Side-chain chemistry at the interface of a minibinder and a flavin oxidase family protein

An exposed, loop-rich surface poses a mixed chemical problem: a binder must cover nonpolar side chains while compensating nearby charges and backbone groups for the water they lose. The site considered here is such a surface, on a pyridoxamine 5'-phosphate oxidase family protein from a Chloroflexota bacterium. All structures and binding outcomes below are computed rather than measured.

Target sequence: MNWASFASAAADLAQRGRALFERVGVLFIGTLRKDGSPRVSGCEFFFFEDDLYLGMMWQSRKALDLLCDPRCYLQSAVTDRNVTGGEFKLRGRAIEVSDTNKIERYCRALKQATGWAPEGPFHLFAIDIDGAAFIEYRQTGDQLLIEWRPGAPPEERLRKWTGSGLVD

Starting minibinder, 74 residues: GTTTFRLELSNGTVLELELPEGDTREVFSAYDSFIQEFFEELEEVSEEEAEEFLEELREFLEEFRDFLDDFYYY

Here is the predicted structure of the unmutated complex.
């Protein structure tokens, strides 16, 4: 499903996840090489209309991975050893946008929002979401875990820190 | 200093890609300008020459992508 549908199905999780992506302005994307081995790359993103978009340099390795196998995994940046603010994970497929009118609207909106947009050939992907998670640690060491998949409400689990491990 | 990459086309034309230090958007923009120059050259030649230029670009991009993967998000 697109981001708007995900946000309708899991509003709190989507709000937390978007805030974590926007906190740094860059996310990490996991893609698959031809031999099935993983690649992890930094990637800029943009929320526009109903979708989460990724714009990539034309013929970049992560773009070529996605053109061969669209499966991907997005991760918010972890900025310190305490995981301040938590972390967000998004699983899905990166679907190439080929509609020239949509690409033009995307570039205008990006330039208006940031002062910059691609001026030459590039790859644009919209994320088709099939899973999400949020993980946060409290000062007590307790873990909040929120998980979601299409067709079910988000599931929240609080695991308590005992001093030596997490328990339900 | 800056890093410069050169693509010499089979007709003797040389295209240069000069990468600025630091900013990934500036690298993206420099790459965009280089690719646009390449396609402008492609439009001015025969179909046979165009196929040759595309192969030369592919070879250039193999080296350039190795550099990008080491140093930049894109």
């Amino acid at each position: 499903m697109n981001w708007a549908s995900f946000a309708s199905a899991a509003a709190d999780l989507a709000q937390r996840g978007r805030a974590l992506f926007e906190r740094v302005g860059v996310l990490f994307i996991g893609t698959l090489r031809k031999d099935g081995s993983p690649r992890v790359s930094g990637c800029e993103f943009f929320f526009f209309e109903d979708d989460l978009y990724l714009g990539m340099m034309w013929q970049s390795r992560k773009a070529l991975d996605l053109l061969c196998d669209p499966r991907c995994y997005l991760q918010s940046a972890v900025t310190d050893r305490n995981v301040t603010g938590g972390e967000f994970k998004l699983r899905g497929r990166a679907i190439e946008v080929s509609d020239t009118n949509k690409i033009e609207r995307y570039c205008r909106a990006l330039k208006q929002a940031t002062g910059w947009a691609p001026e030459g050939p590039f790859h644009l992907f919209a994320i088709d979401i099939d899973g999400a998670a949020f993980i946060e640690y409290r000062q007590t060491g307790d873990q909040l875990l929120i998980e979601w998949r299409p067709g079910a409400p988000p599931e929240e689990r609080l695991r308590k820190w005992t001093g030596s491990g997490l328990v339900d | 200093g800056t890093t410069t990459f050169r693509l010499e086309l089979s007709n003797g034309t040389v295209l240069e890609l000069e990468l600025p230090e630091g900013d990934t958007r500036e690298v993206f923009s420099a790459y965009d300008s280089f690719i646009q120059e390449f396609f402008e050259e492609l439009e001015e030649v025969s179909e046979e020459e165009a196929e040759e230029f595309l192969e030369e670009l592919r070879e250039f991009l193999e080296e350039f992508r190795d550099f990008l993967d080491d140093f930049y998000y894109y």

The binder presents two helices and a short tail. Its first helix lies against two target segments, M56 to W58 and W116 to F122, while its second runs along target M57 to R61. Each candidate carries one or more swaps and is compared with the parent, the best design up to that point.

The first swap, D32→S, is classed as affinity-enhancing in the prediction. The binder's aspartate hydrogen-bonds to the backbone of target E119 and G120, whereas serine simply rests against G120. Binder S33 gains a hydrogen bond to E119 and binder R25 one to target W116, although some other contacts lapse. Removing a negative charge beside E119 plausibly helps. This candidate becomes the parent.

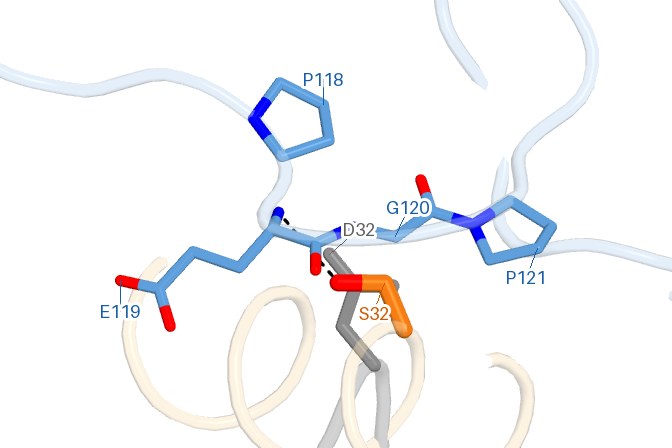
D32→S beside target P118 to P121, with the old side chain gray, the new one orange and target residues blue. Only one of the repeated predictions is pictured each time, with dashes for its possible hydrogen bonds; a bond that most other predictions lack is treated as absent in the text.

Together, R25→K, S29→T and S32→N seem to hurt predicted binding badly. In the parent, R25 forms a salt bridge with target E44, S29 hydrogen-bonds to target W116, and S32 meets target G120. The candidate has no reliable placement on the target. Each swap is chemically modest, and none can be singled out.

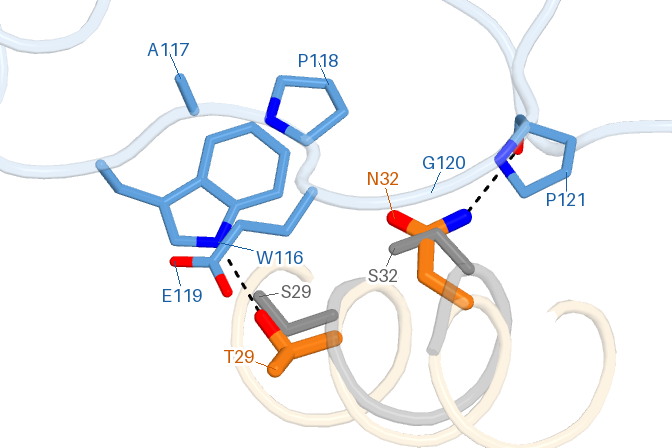
S32→N and S29→T beside target W116 to P121.

Introduced into the parent, R65→F produces a large loss in predicted binding. The second-helix arginine hydrogen-bonds to the backbone of target Q59 and lies against target R61. Phenylalanine cannot donate that side-chain bond, which may matter in this parent, but the model settles on no arrangement that could confirm it.

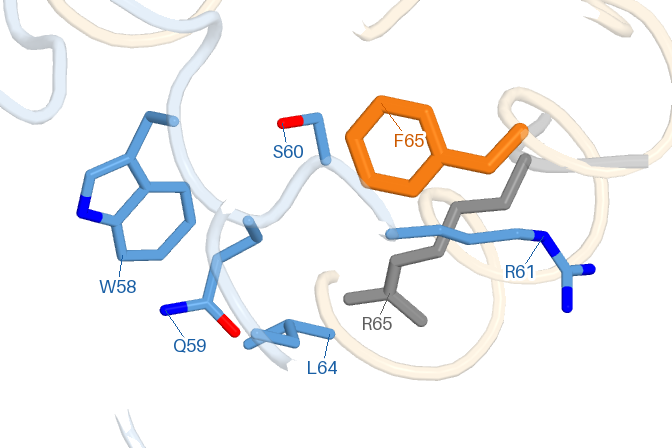
R65→F near target W58 to R61 and L64.

L57→F is expected to make the binder stick less tightly. Leucine at this second-helix position leans on target W58. Phenylalanine keeps no consistent contact, and binder L61 also parts from W58. The rigid ring probably fits this space less well than the branched chain, so the leucine stays.

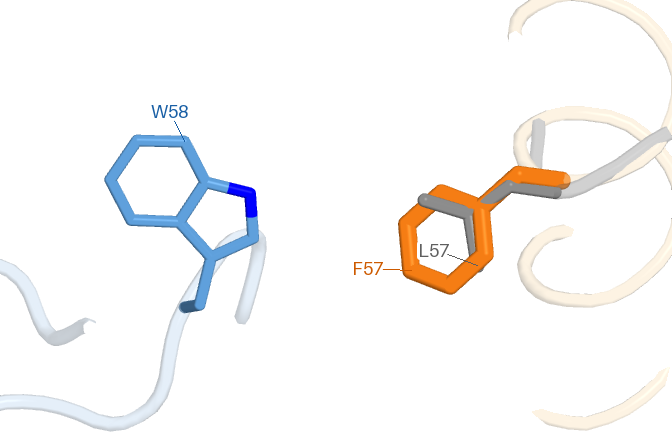
L57→F near target W58.

Next, S32→G, Q36→L and D66→R are examined, and predicted binding is sharply diminished. Parent S32 and Q36 lie against target G120 and P121, and D66 pairs with target R61. No dependable complex emerges. Glycine may loosen the helix and the new arginine may repel R61, but these effects are not separated.

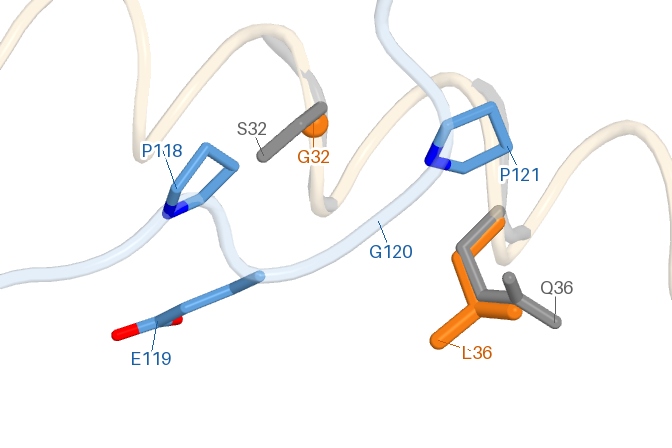
S32→G and Q36→L beside target P118 to P121.

Against the parent, a candidate with R25→Y, R65→I and L68→A is predicted to be far weaker. It gives up the side chains that bond to target E44 and Q59 and shortens the leucine covering target M57. Its position is unresolved, and any of these losses could contribute.

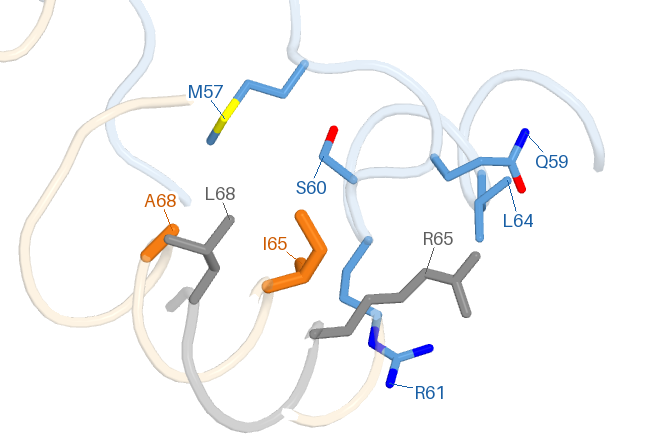
R65→I and L68→A near target M57 and Q59 to R61.

The pair F28→M and Y74→H is classed as strongly affinity-reducing in the model. Binder F28 sits among target G55, M56, M57, W116, P118 and F122, while Y74, at the end of the tail, only grazes target K62. Loss of the enclosed ring is the likelier cause, though this is an inference from the parent, since the candidate cannot be placed with confidence.

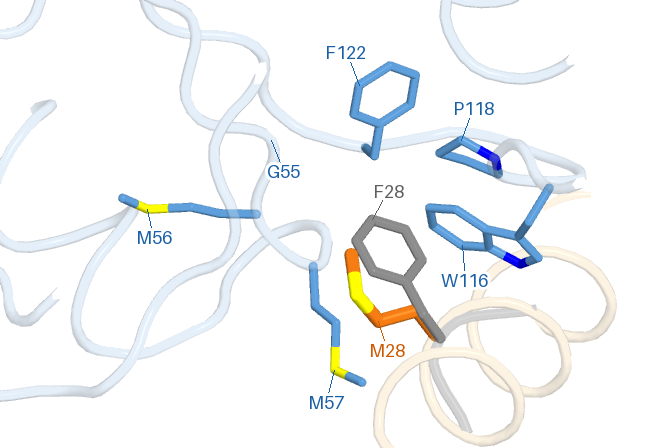
F28→M among target G55 to M57, W116, P118 and F122.

F28→L with Y31→M appears to damage computed binding severely. Beside the pocket that holds F28, binder Y31 covers target M57 and W58 and hydrogen-bonds to the W58 backbone. Both replacements are hydrophobic, yet the model finds no convincing fit, suggesting that ring shape or the tyrosine hydroxyl matters beyond hydrophobicity.

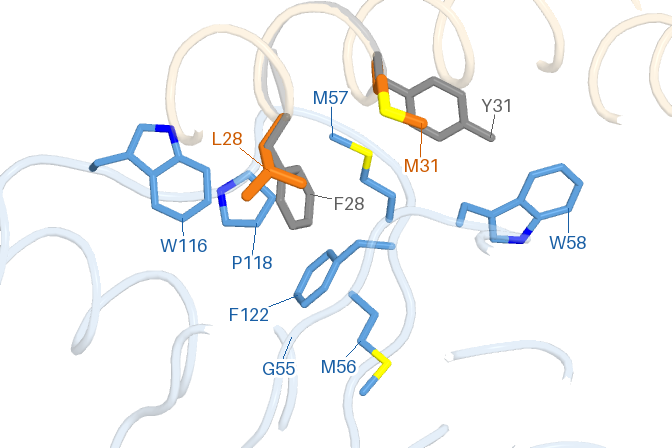
F28→L and Y31→M near target M57, W58, W116 and F122.

Placed in the parent, S33→L and Y74→N bring a steep fall in predicted binding. Leucine cannot keep the serine's hydrogen bond to target E119, and asparagine removes a ring that only brushes target K62. The binding geometry becomes uncertain, and such light contacts do not readily explain so large an effect.

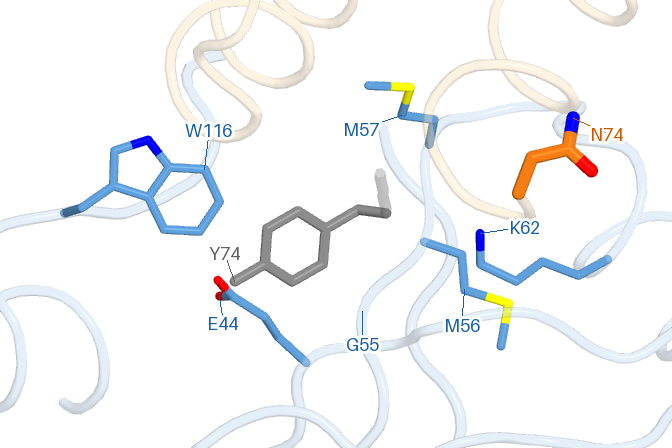
Y74→N near target E44, M57, K62 and W116.

With Q36→G, D70→A and Y74→F, the binder is expected to stick about as tightly as before. Glycine nearly loses touch with target P121, position 70 remains off the interface, and F74 settles onto target M57 and S60. Binder S33 loses its bond to target E119. Gains and losses may cancel, and the swaps are not kept.

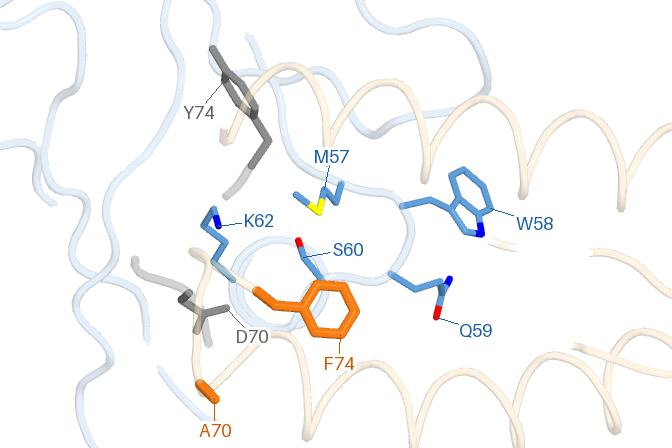
Y74→F and D70→A, with target M57 to S60 and K62.

R25→L is examined alone, and modelled binding is greatly diminished. The binder's arginine pairs with target E44 and lies along target W116. Leucine offers neither the charge nor the reach, and no stable placement is found. This single swap shows that the parent depends on R25, probably in part through the salt bridge.

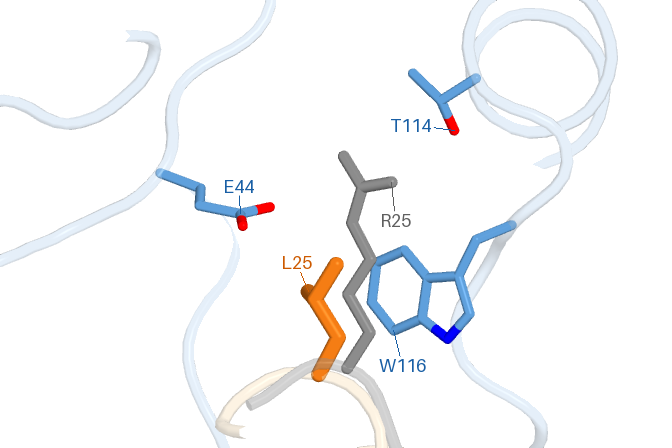
R25→L near target E44, T114 and W116.

Compared with the parent, F67→Y is predicted to be roughly equivalent. Neither ring makes lasting contact with the target from this second-helix position, so the added hydroxyl presumably has nothing there to engage. The parent stands.

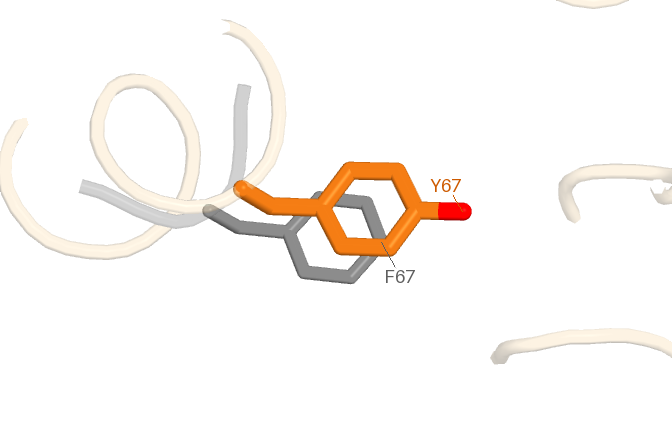
F67→Y, with no target residue close enough to draw.

Y73→N is classed as essentially affinity-neutral in the prediction. The tail tyrosine hydrogen-bonds to target K62 through its backbone, whereas asparagine merely skims target G42. This ring appears dispensable, but the swap brings no advantage and is set aside.

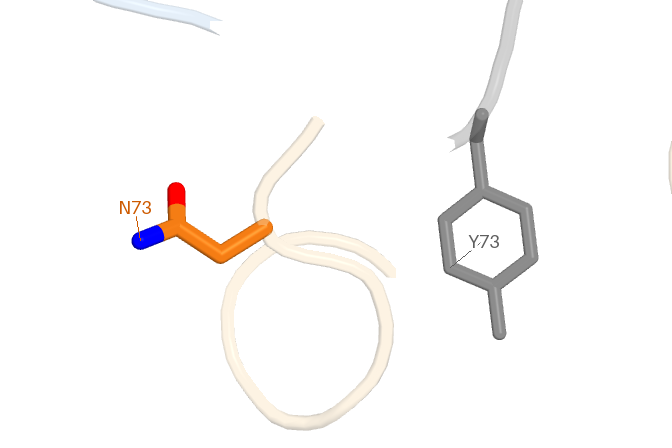
Y73→N, with no target residue within drawing range.

R25→W together with Y74→D seems very harmful to predicted binding. Tryptophan cannot replace the salt bridge to target E44, and aspartate puts a charge where the ring lightly met target K62. The candidate has no trustworthy bound position. Losing R25 may suffice, as the leucine swap suggests, so the role of D74 is unknown.

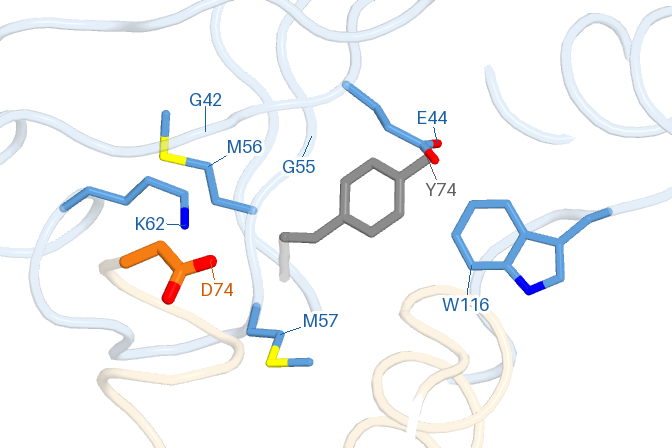
Y74→D near target G42, E44, M57 and K62.

Introduced together, T24→I, S33→R and R65→F produce a gain in predicted binding. I24 reaches target M57, which threonine did not steadily touch. R33 replaces a hydrogen bond to target E119 with a salt bridge. F65 gives up the bond to the target Q59 backbone but spreads over M57, Q59, S60 and R61. Since R65→F alone was strongly unfavorable, its effect evidently depends on its companions, which perhaps secure the first helix enough for the ring to settle. All three swaps pass into the new parent.

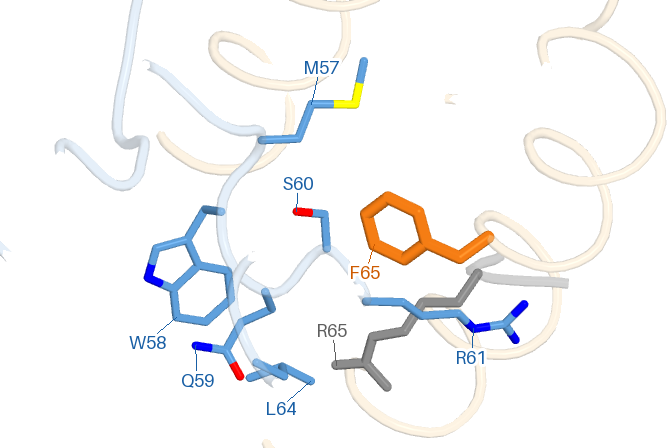
R65→F against target M57 to R61 and L64.

The set E43→D, F65→W and L68→M is expected to leave the binder holding about as firmly. Position 43 stays clear of the target. W65 covers the same target residues as phenylalanine and hydrogen-bonds to the Q59 backbone. M68 loses the leucine's contact with target M57, which binder F64 now touches. These changes may offset one another, and none is retained.

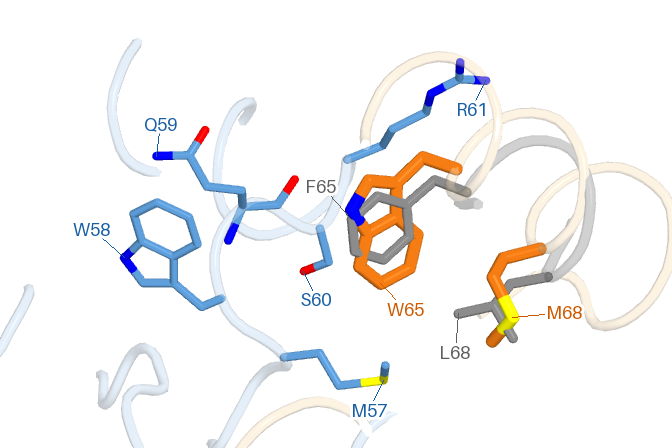
F65→W and L68→M beside target M57 to R61.

Here F39→M and D70→A are examined, and computed binding is enhanced. The first-helix methionine keeps the phenylalanine's contact with target W58 but not with P121, while position 70 touches the target in neither form. Elsewhere, binder Y74 gains a hydrogen bond to the target M57 backbone, binder E62 gains one to target R61, and binder D69 loses its salt bridge to R61. Contacts at the swapped positions do not explain the gain, which may reflect a small resettling. This candidate becomes the parent.

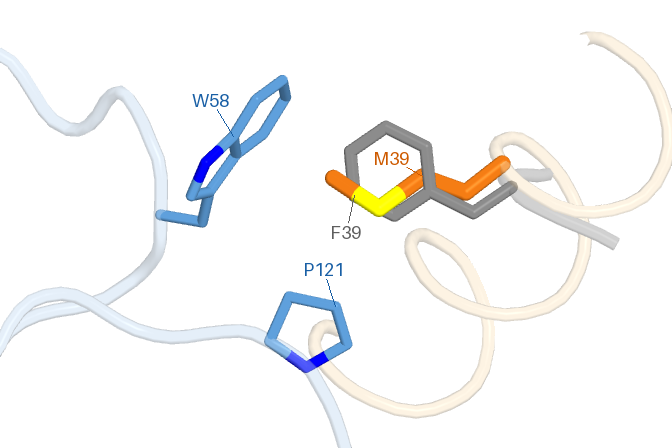
F39→M beside target W58 and P121.

Relative to that parent, S32→Q with F65→Q is predicted to be much weaker. Binder S32 now fits against target E119 and G120 and hydrogen-bonds to the P121 backbone, while F65 covers target M57 and Q59 to R61. Glutamine may crowd the first site or cover the second poorly, but the model yields no credible complex to decide between them.

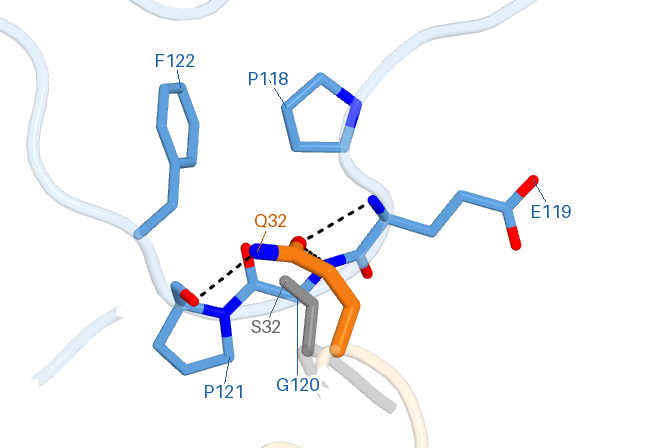
S32→Q beside target P118 to F122.

The best design overall therefore carries T24→I, D32→S, S33→R, F39→M, R65→F and D70→A. Its interface is modelled with confidence, and its predicted binding is far better than that of the starting design.

Final sequence: GTTTFRLELSNGTVLELELPEGDIREVFSAYSRFIQEFMEELEEVSEEEAEEFLEELREFLEEFFDFLDAFYYY

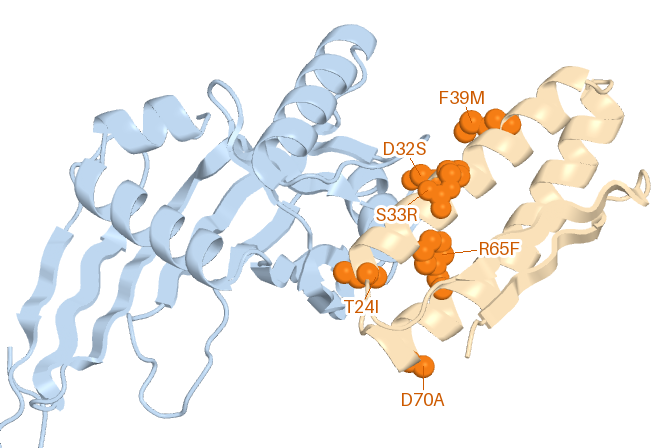
The final complex, with the target pale blue, the binder pale orange and side chains that differ from the start shown as orange spheres.

For this target, the predictions favor a hydrophobic center flanked by complementary charges. On the binder's first helix, they favor arginine at 25 against target E44 and W116, phenylalanine at 28 in the pocket around target M56, P118 and F122, and tyrosine at 31 over target M57 and W58. R25 is tested alone, whereas the two rings are supported only by combined swaps. Beside target E119 and G120, serine at binder position 32 is preferred to aspartate, and arginine at 33 supplies a countercharge in the best design.

Target W58 is covered by binder I35, M39 and L57, with leucine preferred to phenylalanine at 57. Target M57 is covered by binder I24, L68 and an aromatic ring at 65, a ring favored only in the company of the swaps at 24 and 33. Binder E62 and D66 answer the charge of target R61. Every candidate lacking a tyrosine or phenylalanine at 74 fares poorly, though always with another swap, while positions 67 and 73 tolerate the changes tried. The predictions argue against removing R25 or placing an acid at 32 and, more tentatively, against stripping the central rings or setting a positive charge at 66 opposite target R61.